# Substitutions at the interface between an antibody Fv and a PemK/MazF family toxin

The starting design was an antibody Fv modelled against a type II toxin-antitoxin system PemK/MazF family toxin from Phascolarctobacterium. Its heavy chain lay across a target loop and the C-terminal end, while its light chain rested on the helix leading to that end. All structures and outcomes here were computed, and none was confirmed by experiment.

Target sequence: MVIKKWQIYTLNLNPVIGSEQSGTRPAIVVSSNSVNHLHQVTILPITSVKTVNPTIYPNEVYLPKEASHLSKDSIVLAHQIRTIDKRRLMTFVGTLTDEKLTAQITEAIAYQLGE

Starting Fv: VH: QVQLTESGPGLVAPSQSLSITCTVSGFPLIIYNMHWVRQPPGKGLEWLVVIKNSGRKIYNSALKSRLSISKDNSKSQVFLKMNSLQTDDTAMYYCARHRLIGYWGQGTTLTVSS VL: DIELTQSPATLSVTPGDSVSLSCRASQSVKFYLHWYQQKSHESPRLLIKYTDDLLSGIPSRFSGSGSGTDFTLSINSVETEDFGMYFCQQSKSSRLTFGGGTKLEIK

Folding the sequences together gives this model.
């Protein structure tokens, strides 16, 4: 299975502890394609928008459904960054190609990591 | 509701130092990058400095020898200091949240005059 | 540092006119170019982020375009509330810079 940066998959994040993002949900691959040939990839979980005007923190990105191929407007959670075995990946959803959104996700990761 | 409020001395003599405080509310200061921007009367905007959530600082290259920035996360305050003031440092001084500045303070006026 | 040059310095127009404001960068900023409006005695207000993304609550008569080094803010059918200063700002560099501004004034 060839996994590429900016691809969105559903996956199961369990088991988890505490406030870690859990359950079966979409996630976006953010690891470079040079390392995506290995057994593991790094992902950010995606959660659906629950309120009309959600607060988007600097380590989060608003993701319109039109750009994500998901059924709902969503939020990418850079504070839930996780390296996982590829076997956790389930269904391919689509690829995020909007360069402004991928730049915002990169910036959210940098914020999370103090860069 | 997010609020940013600048306070400073108003009038300062040339060669003296400026100290301005930005007091914030409605968000935890520790999680945001904070910026200072100034605007001379009738002129454009000049970015001065950022203090990042990590504590890293990046300064306007032309002014870096005269500027310092610090913050106190527990008091929700950001501090700007500028040394060796001259009359062309007369401006409105704003604090701002984030590099895409959607939240600006009202500004505080500094006049540098003998 | 990345220099932004705005032109013209002043635009005098009648309400109902359509206008374009130019911003040129000294080196590529890709799409990291943002537009602000500032009315008399007010703080600046972000209108457009990332070249063409309109902020919530900004009228649809505002639009942005361009890439790299050449950017345009367009106002279709200027209204009386639109008069004021307009600034571009880049965030490609960690050292932010603003353009010198364009004044939009009534003719």
């Amino acid at each position: 299975m060839v996994i590429k940066k900016w691809q969105i998959y559903t996956l199961n994040l369990n088991p988890v502890i505490g406030s870690e993002q859990s359950g079966t949900r979409p996630a976006i691959v953010v690891s470079s394609n040079s390392v995506n040939h290995l057994h593991q990839v790094t992902i950010l979980p995606i959660t659906s928008v629950k309120t009309v005007n959600p607060t988007i923190y600097p380590n989060e990105v608003y993701l319109p459904k039109e750009a994500s191929h998901l059924s709902k407007d969503s939020i990418v959670l850079a504070h839930q960054i996780r390296t996982i075995d590829k076997r956790r990946l389930m269904t391919f959803v689509g690829t995020l190609t909007d360069e402004k959104l991928t730049a915002q996700i990169t910036e959210a990761i940098a914020y999370q990591l103090g860069e | 509701q997010v609020q940013l409020t600048e306070s400073g001395p108003g009038l300062v003599a040339p060669s003296q130092s400026l100290s301005i405080t930005c007091t914030v509310s409605g968000f935890p200061l520790i999680i945001y990058n904070m910026h200072w921007v100034r605007q001379p009367p009738g002129k454009g905007l000049e970015w001065l400095v950022v203090i990042k959530n990590s504590g890293r600082k990046i300064y306007n290259s032309a002014l870096k020898s005269r500027l310092s920035i610090s913050k106190d996360n527990s008091k929700s305050q950001v501090f700007l200091k500028m040394n060796s003031l001259q009359t062309d440092d007369t401006a409105m001084y704003y604090c701002a949240r984030h590099r895409l500045i959607g939240y600006w303070g009202q500004g505080t006026t500094l006049t540098v005059s003998s | 540092d990345i220099e932004l040059t705005q032109s013209p310095a002043t635009l005098s127009v009648t309400p109902g006119d359509s206008v374009s404001l130019s911003c040129r960068a000294s080196q590529s900023v890709k799409f990291y170019l943002h537009w602000y409006q500032q009315k008399s005695h007010e703080s600046p207000r972000l209108l457009i982020k990332y070249t063409d993304d309109l902020l919530s609550g900004i009228p649809s008569r505002f639009s942005g375009s361009g890439s790299g080094t050449d950017f345009t803010l367009s106002i279709n059918s200027v209204e009386t509330e639109d008069f004021g200063m307009y600034f571009c700002q880049q965030s490609k560099s960690s050292r932010l810079t603003f353009g010198g501004g364009t004044k939009l004034e009534i003719k």

Numbering runs sequentially along each chain, without an antibody numbering scheme. In CDR-H1, heavy-chain Ile31 and Tyr32 met target Tyr57 and Pro58. CDR-H2 reached target Tyr111, Gly114 and Glu115, and heavy-chain Arg99 in CDR-H3 paired with target Glu107. Light-chain Phe31 covered the helix from CDR-L1, while light-chain Tyr50, Asp52 and Asp53 in CDR-L2 surrounded target Lys100.

Each variant was compared with the parent, the best design up to that point, which at first was this Fv.

## Heavy-chain Ile31→Met/Tyr32→Ile and light-chain Asp52→Trp

This variant ranked far lower than the parent. Heavy-chain Ile31 and Tyr32 had packed against target Tyr57 and Pro58, and light-chain Asp52 had formed a salt bridge with target Lys100. No reliable pose emerged afterwards, so the loss could not be traced to any one substitution.

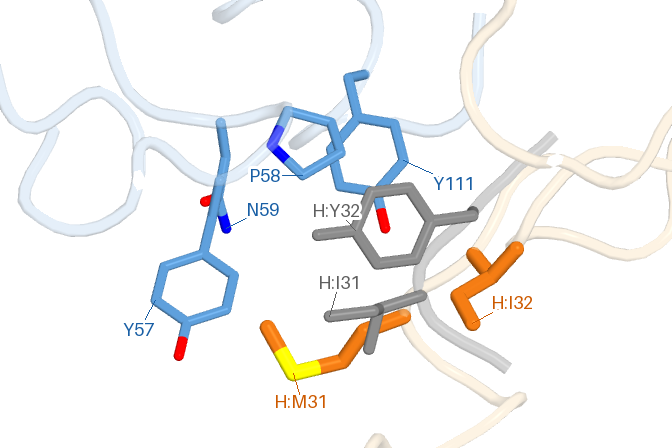
Heavy-chain Ile31→Met/Tyr32→Ile near target Tyr57, Pro58, Asn59 and Tyr111, with old side chains gray, new ones orange and target residues blue. Here and below, any dashes link polar atoms that lie close in one sampled model; the text goes by what most predictions agree on, which may be fewer bonds.

## Heavy-chain Tyr32→Leu

With Tyr32→Leu alone, the modelled interface deteriorated. Leucine still touched target Pro58 and added a backbone hydrogen bond to target Tyr111, and heavy-chain Phe27 came against the target loop. However, heavy-chain Lys52 and Arg56 lost their hydrogen bonds to the backbone of target Glu115. Aromatic rings stack well on proline, and losing this one may have changed how the heavy chain sat.

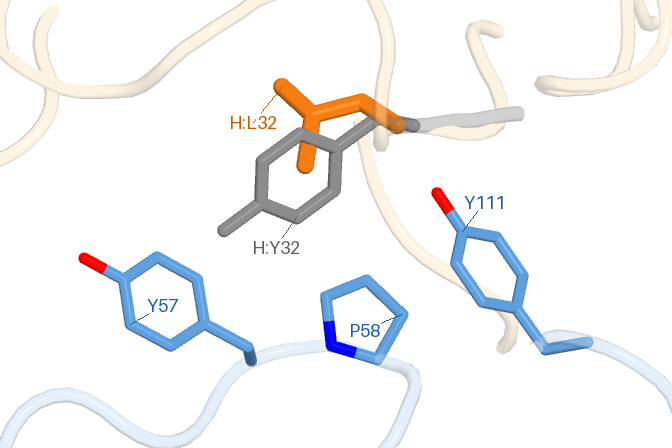
Heavy-chain Tyr32→Leu with target Tyr57, Pro58 and Tyr111.

## Heavy-chain Ile30→Ala/Ser54→Pro and light-chain Phe31→Leu

The three together were predicted to bind worse. Heavy-chain Ala30 and Pro54 gave up a marginal contact with target Tyr111 and the packing on target Gly114, respectively. Light-chain Leu31 reached target Glu99 and Ala103 but, unlike phenylalanine, missed Lys100. That lysine also lost its bonds to light-chain Tyr50 and Asp53. Despite new packing elsewhere, the looser hold on it may have mattered.

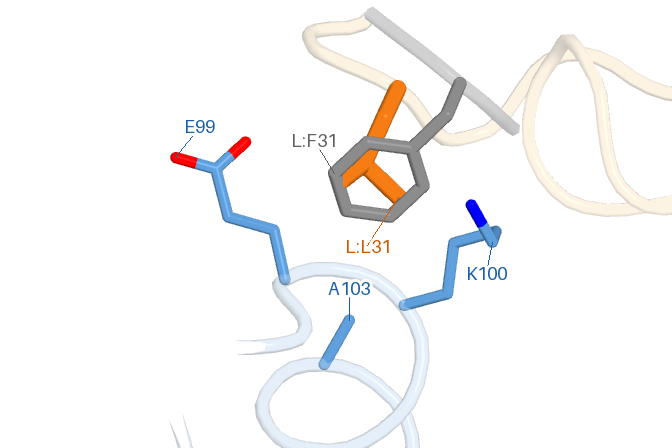
Light-chain Phe31→Leu with target Glu99, Lys100 and Ala103.

## Heavy-chain Tyr32→Ile and light-chain Phe31→Tyr/Tyr50→Asn

This combination ranked far lower. In the parent, heavy-chain Tyr32 lay on target Pro58 and light-chain Phe31 on the helix. Light-chain Tyr50 packed against target Lys100 and Gln104 and hydrogen-bonded to Glu107. The variant could not be placed with confidence, perhaps because rings were removed from both sides of the site at once.

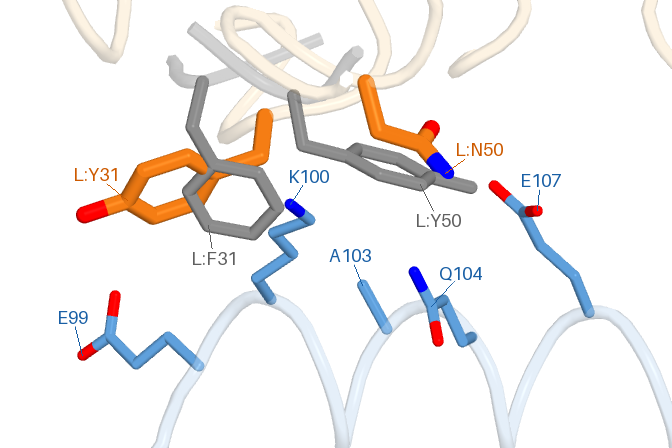
Light-chain Tyr50→Asn/Phe31→Tyr with target Glu99, Lys100, Ala103, Gln104 and Glu107.

## Heavy-chain Asn53→His

Asn53→His left the ranking essentially unchanged. Asparagine had packed on target Tyr111 and hydrogen-bonded to it; histidine kept the packing and bonded to that residue's backbone. Both side chains can donate and accept hydrogen bonds, which probably made them interchangeable here. The parent was retained.

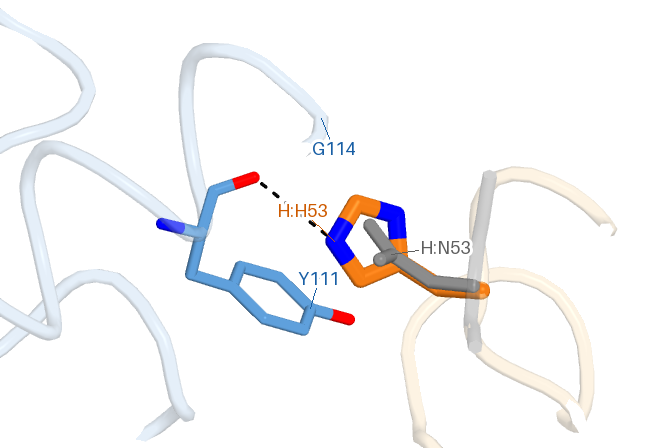
Heavy-chain Asn53→His with target Tyr111 and Gly114.

## Heavy-chain Arg99→Lys

The lysine variant was predicted to bind about as well as the parent and was not carried forward. It kept the salt bridge to target Glu107 without arginine's packing, while heavy-chain Asn33 came against target Tyr111. Positive charge seemed to matter more than the shape of the group carrying it.

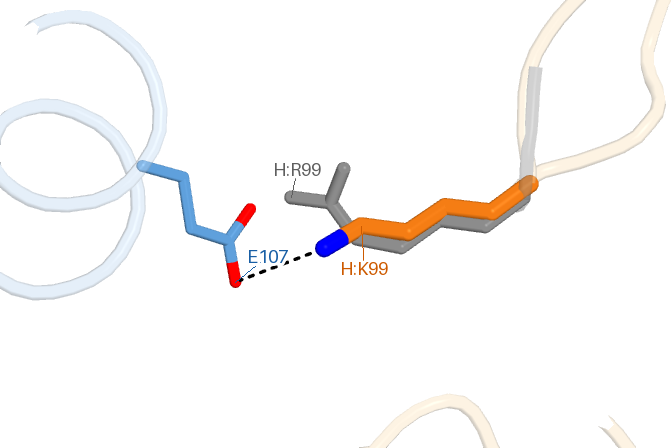
Heavy-chain Arg99→Lys with target Glu107.

## Heavy-chain Ile31→Met/Asn53→His and light-chain Asp52→Ser

Here the modelled interface improved, and the variant became the parent. Heavy-chain Met31 preserved isoleucine's packing on target Tyr57 and its backbone hydrogen bond to Tyr111. Heavy-chain His53 packed on target Tyr111 without asparagine's hydrogen bond, and light-chain Ser52 replaced the salt bridge to target Lys100 with a hydrogen bond.

CDR-H2 also lost contacts with target Gly114 and Glu115, so the contacts did not explain the gain. Since His53 had been neutral alone, the other substitutions or the combination were likelier sources.

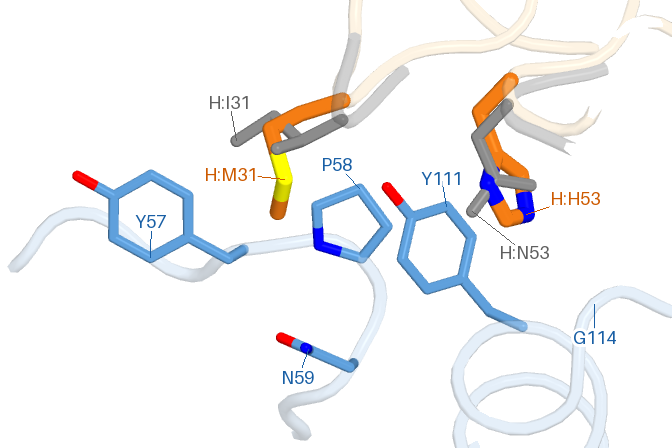
Heavy-chain Ile31→Met/Asn53→His with target Tyr57, Pro58, Asn59, Tyr111 and Gly114.

## Heavy-chain Ser54→Thr/Gly102→Asp and light-chain Ser91→Asn

This set ranked higher, and all three substitutions were carried forward. Heavy-chain Thr54 packed on target Gly114, which serine had only grazed in the parent; an extra methyl group may suit a surface with no side chain. Heavy-chain position 102 and light-chain position 91 had no lasting target contact before or after. Light-chain Tyr32 gained a hydrogen bond to target Glu107, while light-chain Asp53 lost its packing on Lys100. No single substitution could be credited.

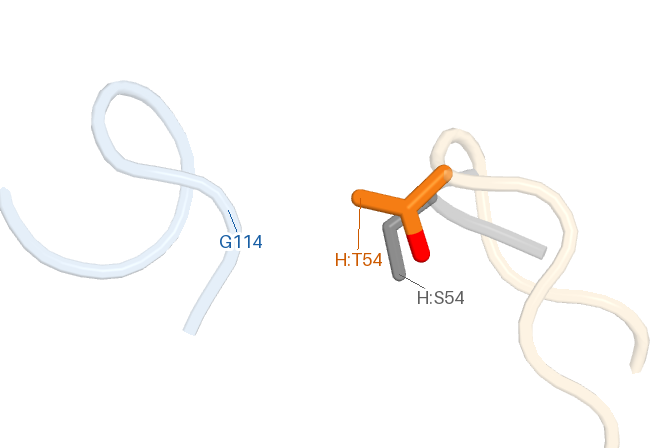
Heavy-chain Ser54→Thr with target Gly114.

## Heavy-chain Tyr32→Val/His53→Gln and light-chain Tyr50→Leu

Predicted binding was far worse for this variant. In the parent's model, heavy-chain Tyr32 lay against target Tyr57 and Pro58, heavy-chain His53 against Tyr111, and light-chain Tyr50 against Gln104. All three rings were removed, and no dependable pose remained. Smaller aliphatic or amide side chains may have covered these surfaces poorly.

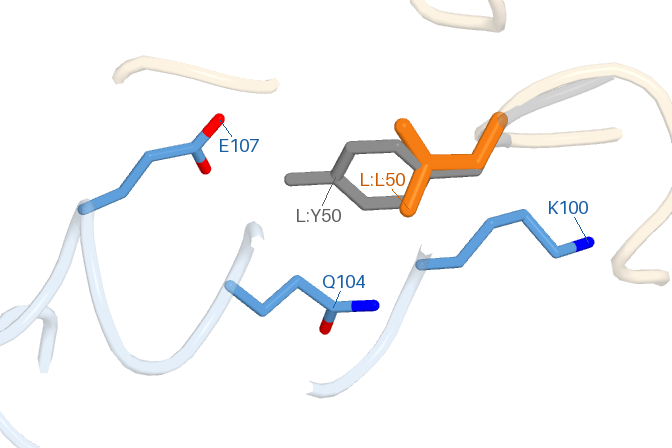
Light-chain Tyr50→Leu, with the variant laid onto the earlier design's pose, beside target Lys100, Gln104 and Glu107.

## Heavy-chain His98→Gly

Removing this CDR-H3 side chain made no clear difference to the ranking, and the parent stood. Histidine had packed on target Pro58, whereas glycine made no persistent contact. Heavy-chain Pro28 and Tyr32 also came away from target Tyr57. These contacts appeared dispensable, perhaps because Tyr32 still covered the proline.

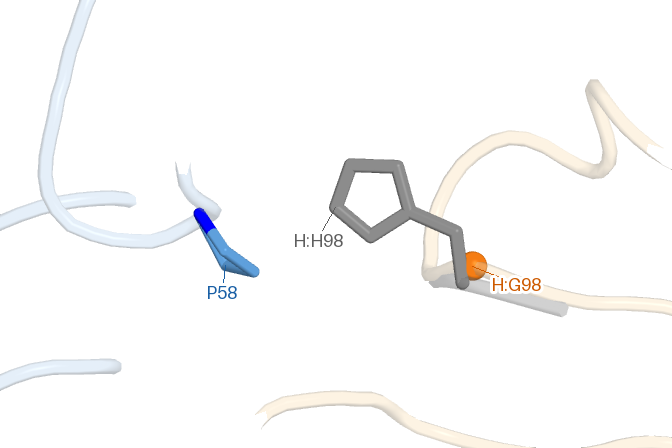
Heavy-chain His98→Gly with target Pro58.

## Heavy-chain Asn33→Arg

Asn33→Arg was predicted to bind better and gave the new parent. Asparagine in this CDR-H1 position had only brushed target Tyr111, and arginine held no consistent contact, so direct interactions did not account for the gain. Longer-range attraction to the acidic target residues Glu107 and Glu115 was one possibility.

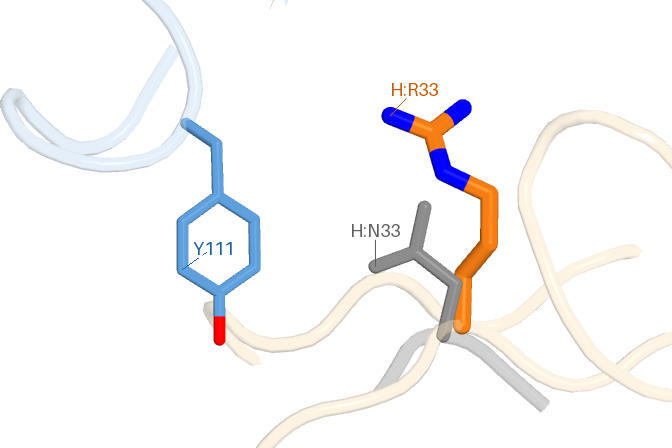
Heavy-chain Asn33→Arg with target Tyr111.

## Heavy-chain His98→Gly in the Arg33 parent

In this background, His98→Gly again ranked level with the parent. The histidine's packing on target Pro58 disappeared, as did that of heavy-chain Pro28 on target Tyr57. The repeat suggested that this side chain contributed little, though histidine was kept.

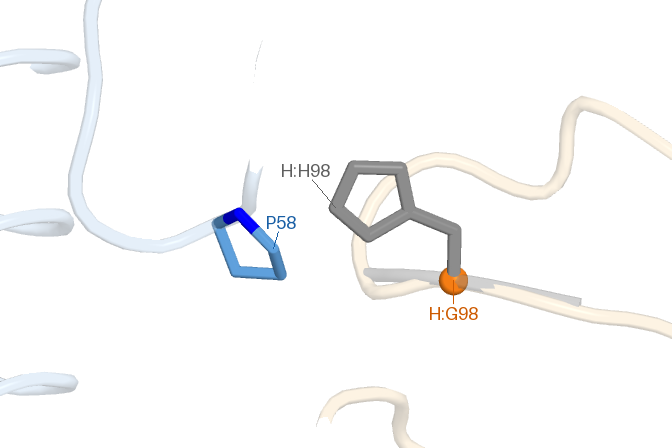
Heavy-chain His98→Gly beside target Pro58.

## Light-chain Phe31→Glu

The modelled interface deteriorated sharply with Phe31→Glu. Phenylalanine had spanned target Glu99, Lys100 and Ala103, whereas glutamate touched only Glu99, bringing two negative charges together. The salt bridge from heavy-chain Arg99 to target Glu107 also broke, and new contacts from heavy-chain Arg33 and light-chain Tyr32 did not compensate. Repulsion and lost nonpolar cover probably both contributed.

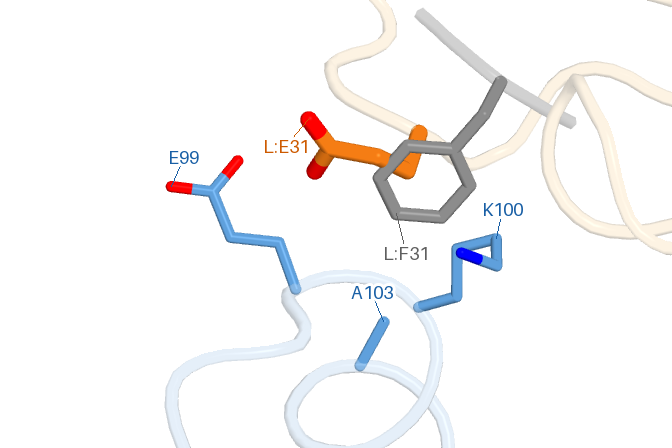
Light-chain Phe31→Glu with target Glu99, Lys100 and Ala103.

## Heavy-chain Pro28→Tyr/His53→Phe and light-chain Tyr50→Ser

These substitutions ranked far below the parent. Heavy-chain Tyr28 lost proline's contact with target Tyr57, and heavy-chain Tyr32 left that residue too. Heavy-chain Phe53 packed on target Tyr111 and Gly114 but lacked histidine's hydrogen bond. Light-chain Ser50 kept its contacts with target Lys100 yet fell short of Gln104. Any of these losses could have contributed.

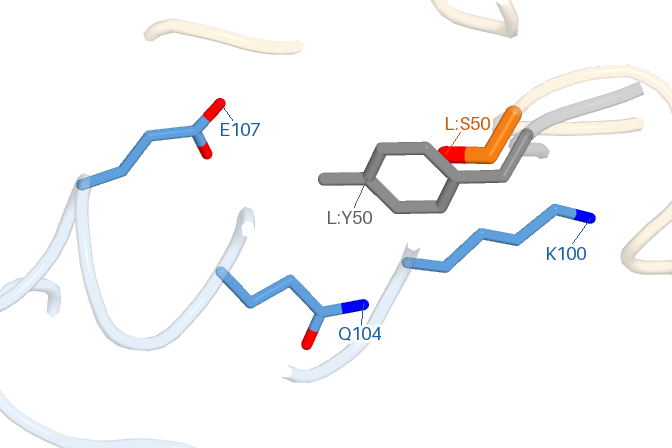
Light-chain Tyr50→Ser with target Lys100, Gln104 and Glu107.

## Heavy-chain Lys52→Thr and light-chain Tyr50→Phe/Ser52→Tyr

This variant was predicted to bind far worse. Heavy-chain Lys52 had hydrogen-bonded to the backbone of target Glu115 in the parent, and the shorter threonine did not reach it. Light-chain Phe50 kept the packing on target Lys100 and Gln104 but lost the backbone hydrogen bond to Lys100. Light-chain Tyr52 hardly met that lysine, to which serine had bonded. Packing apparently could not stand in for the polar contacts, although their separate roles were unresolved.

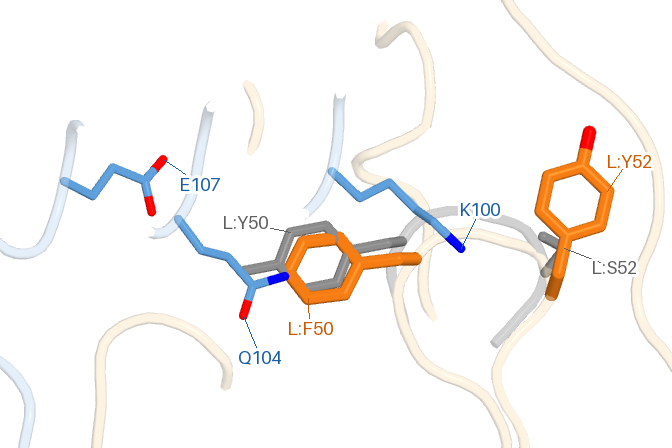
Light-chain Tyr50→Phe/Ser52→Tyr with target Lys100, Gln104 and Glu107.

## Light-chain Asp53→Gln

On its own, Asp53→Gln ranked far lower. Neutral glutamine packed against target Lys100 where aspartate had formed a salt bridge. Light-chain Tyr50 lost its backbone hydrogen bond to the lysine and bonded to target Glu107, while light-chain Tyr32 lost its bond there. With Ser52 already in place, this removed the remaining acidic partner of Lys100, a plausible reason for the size of the drop.

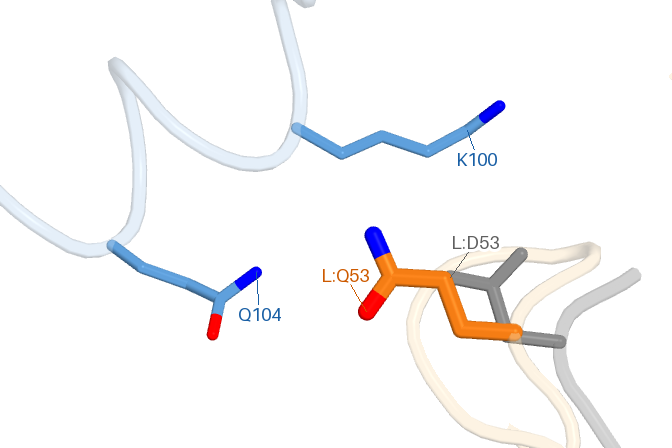
Light-chain Asp53→Gln with target Lys100 and Gln104.

## The resulting design and what the target favors

The best design was the parent established by Asn33→Arg. It carried heavy-chain Ile31→Met/Asn33→Arg/Asn53→His/Ser54→Thr/Gly102→Asp and light-chain Asp52→Ser/Ser91→Asn. It ranked far above the starting Fv, with a confidently modelled interface.

Final Fv: VH: QVQLTESGPGLVAPSQSLSITCTVSGFPLIMYRMHWVRQPPGKGLEWLVVIKHTGRKIYNSALKSRLSISKDNSKSQVFLKMNSLQTDDTAMYYCARHRLIDYWGQGTTLTVSS VL: DIELTQSPATLSVTPGDSVSLSCRASQSVKFYLHWYQQKSHESPRLLIKYTSDLLSGIPSRFSGSGSGTDFTLSINSVETEDFGMYFCQQNKSSRLTFGGGTKLEIK

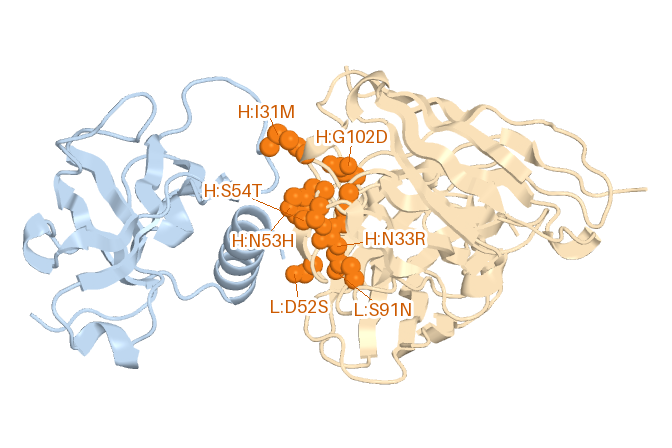
The whole final complex, with the target pale blue, the binder pale orange and side chains that differ from the start as orange spheres.

Along the target helix, the predictions favored an acidic side chain at light-chain 53 and a small polar one at light-chain 52, both facing Lys100. They favored phenylalanine at light-chain 31 over target Glu99, Lys100 and Ala103. Every variant replacing light-chain Tyr50 ranked far lower, though it was never changed alone. Target Glu107 accepted arginine or lysine at heavy-chain 99.

At the target loop and C-terminal end, the predictions favored tyrosine at heavy-chain 32 against Pro58 and accommodated isoleucine or methionine at heavy-chain 31 against Tyr57. Asparagine or histidine at heavy-chain 53 suited target Tyr111, and the best design had threonine at heavy-chain 54 against Gly114. Arginine at heavy-chain 33 helped without a stable contact, while heavy-chain His98 was dispensable.

The predictions argued most directly against placing an acid beside target Glu99, leaving Lys100 without a salt bridge, or exchanging heavy-chain Tyr32 for an aliphatic residue. Bulky aromatics at light-chain 52 were also suspect, although they appeared only alongside other substitutions.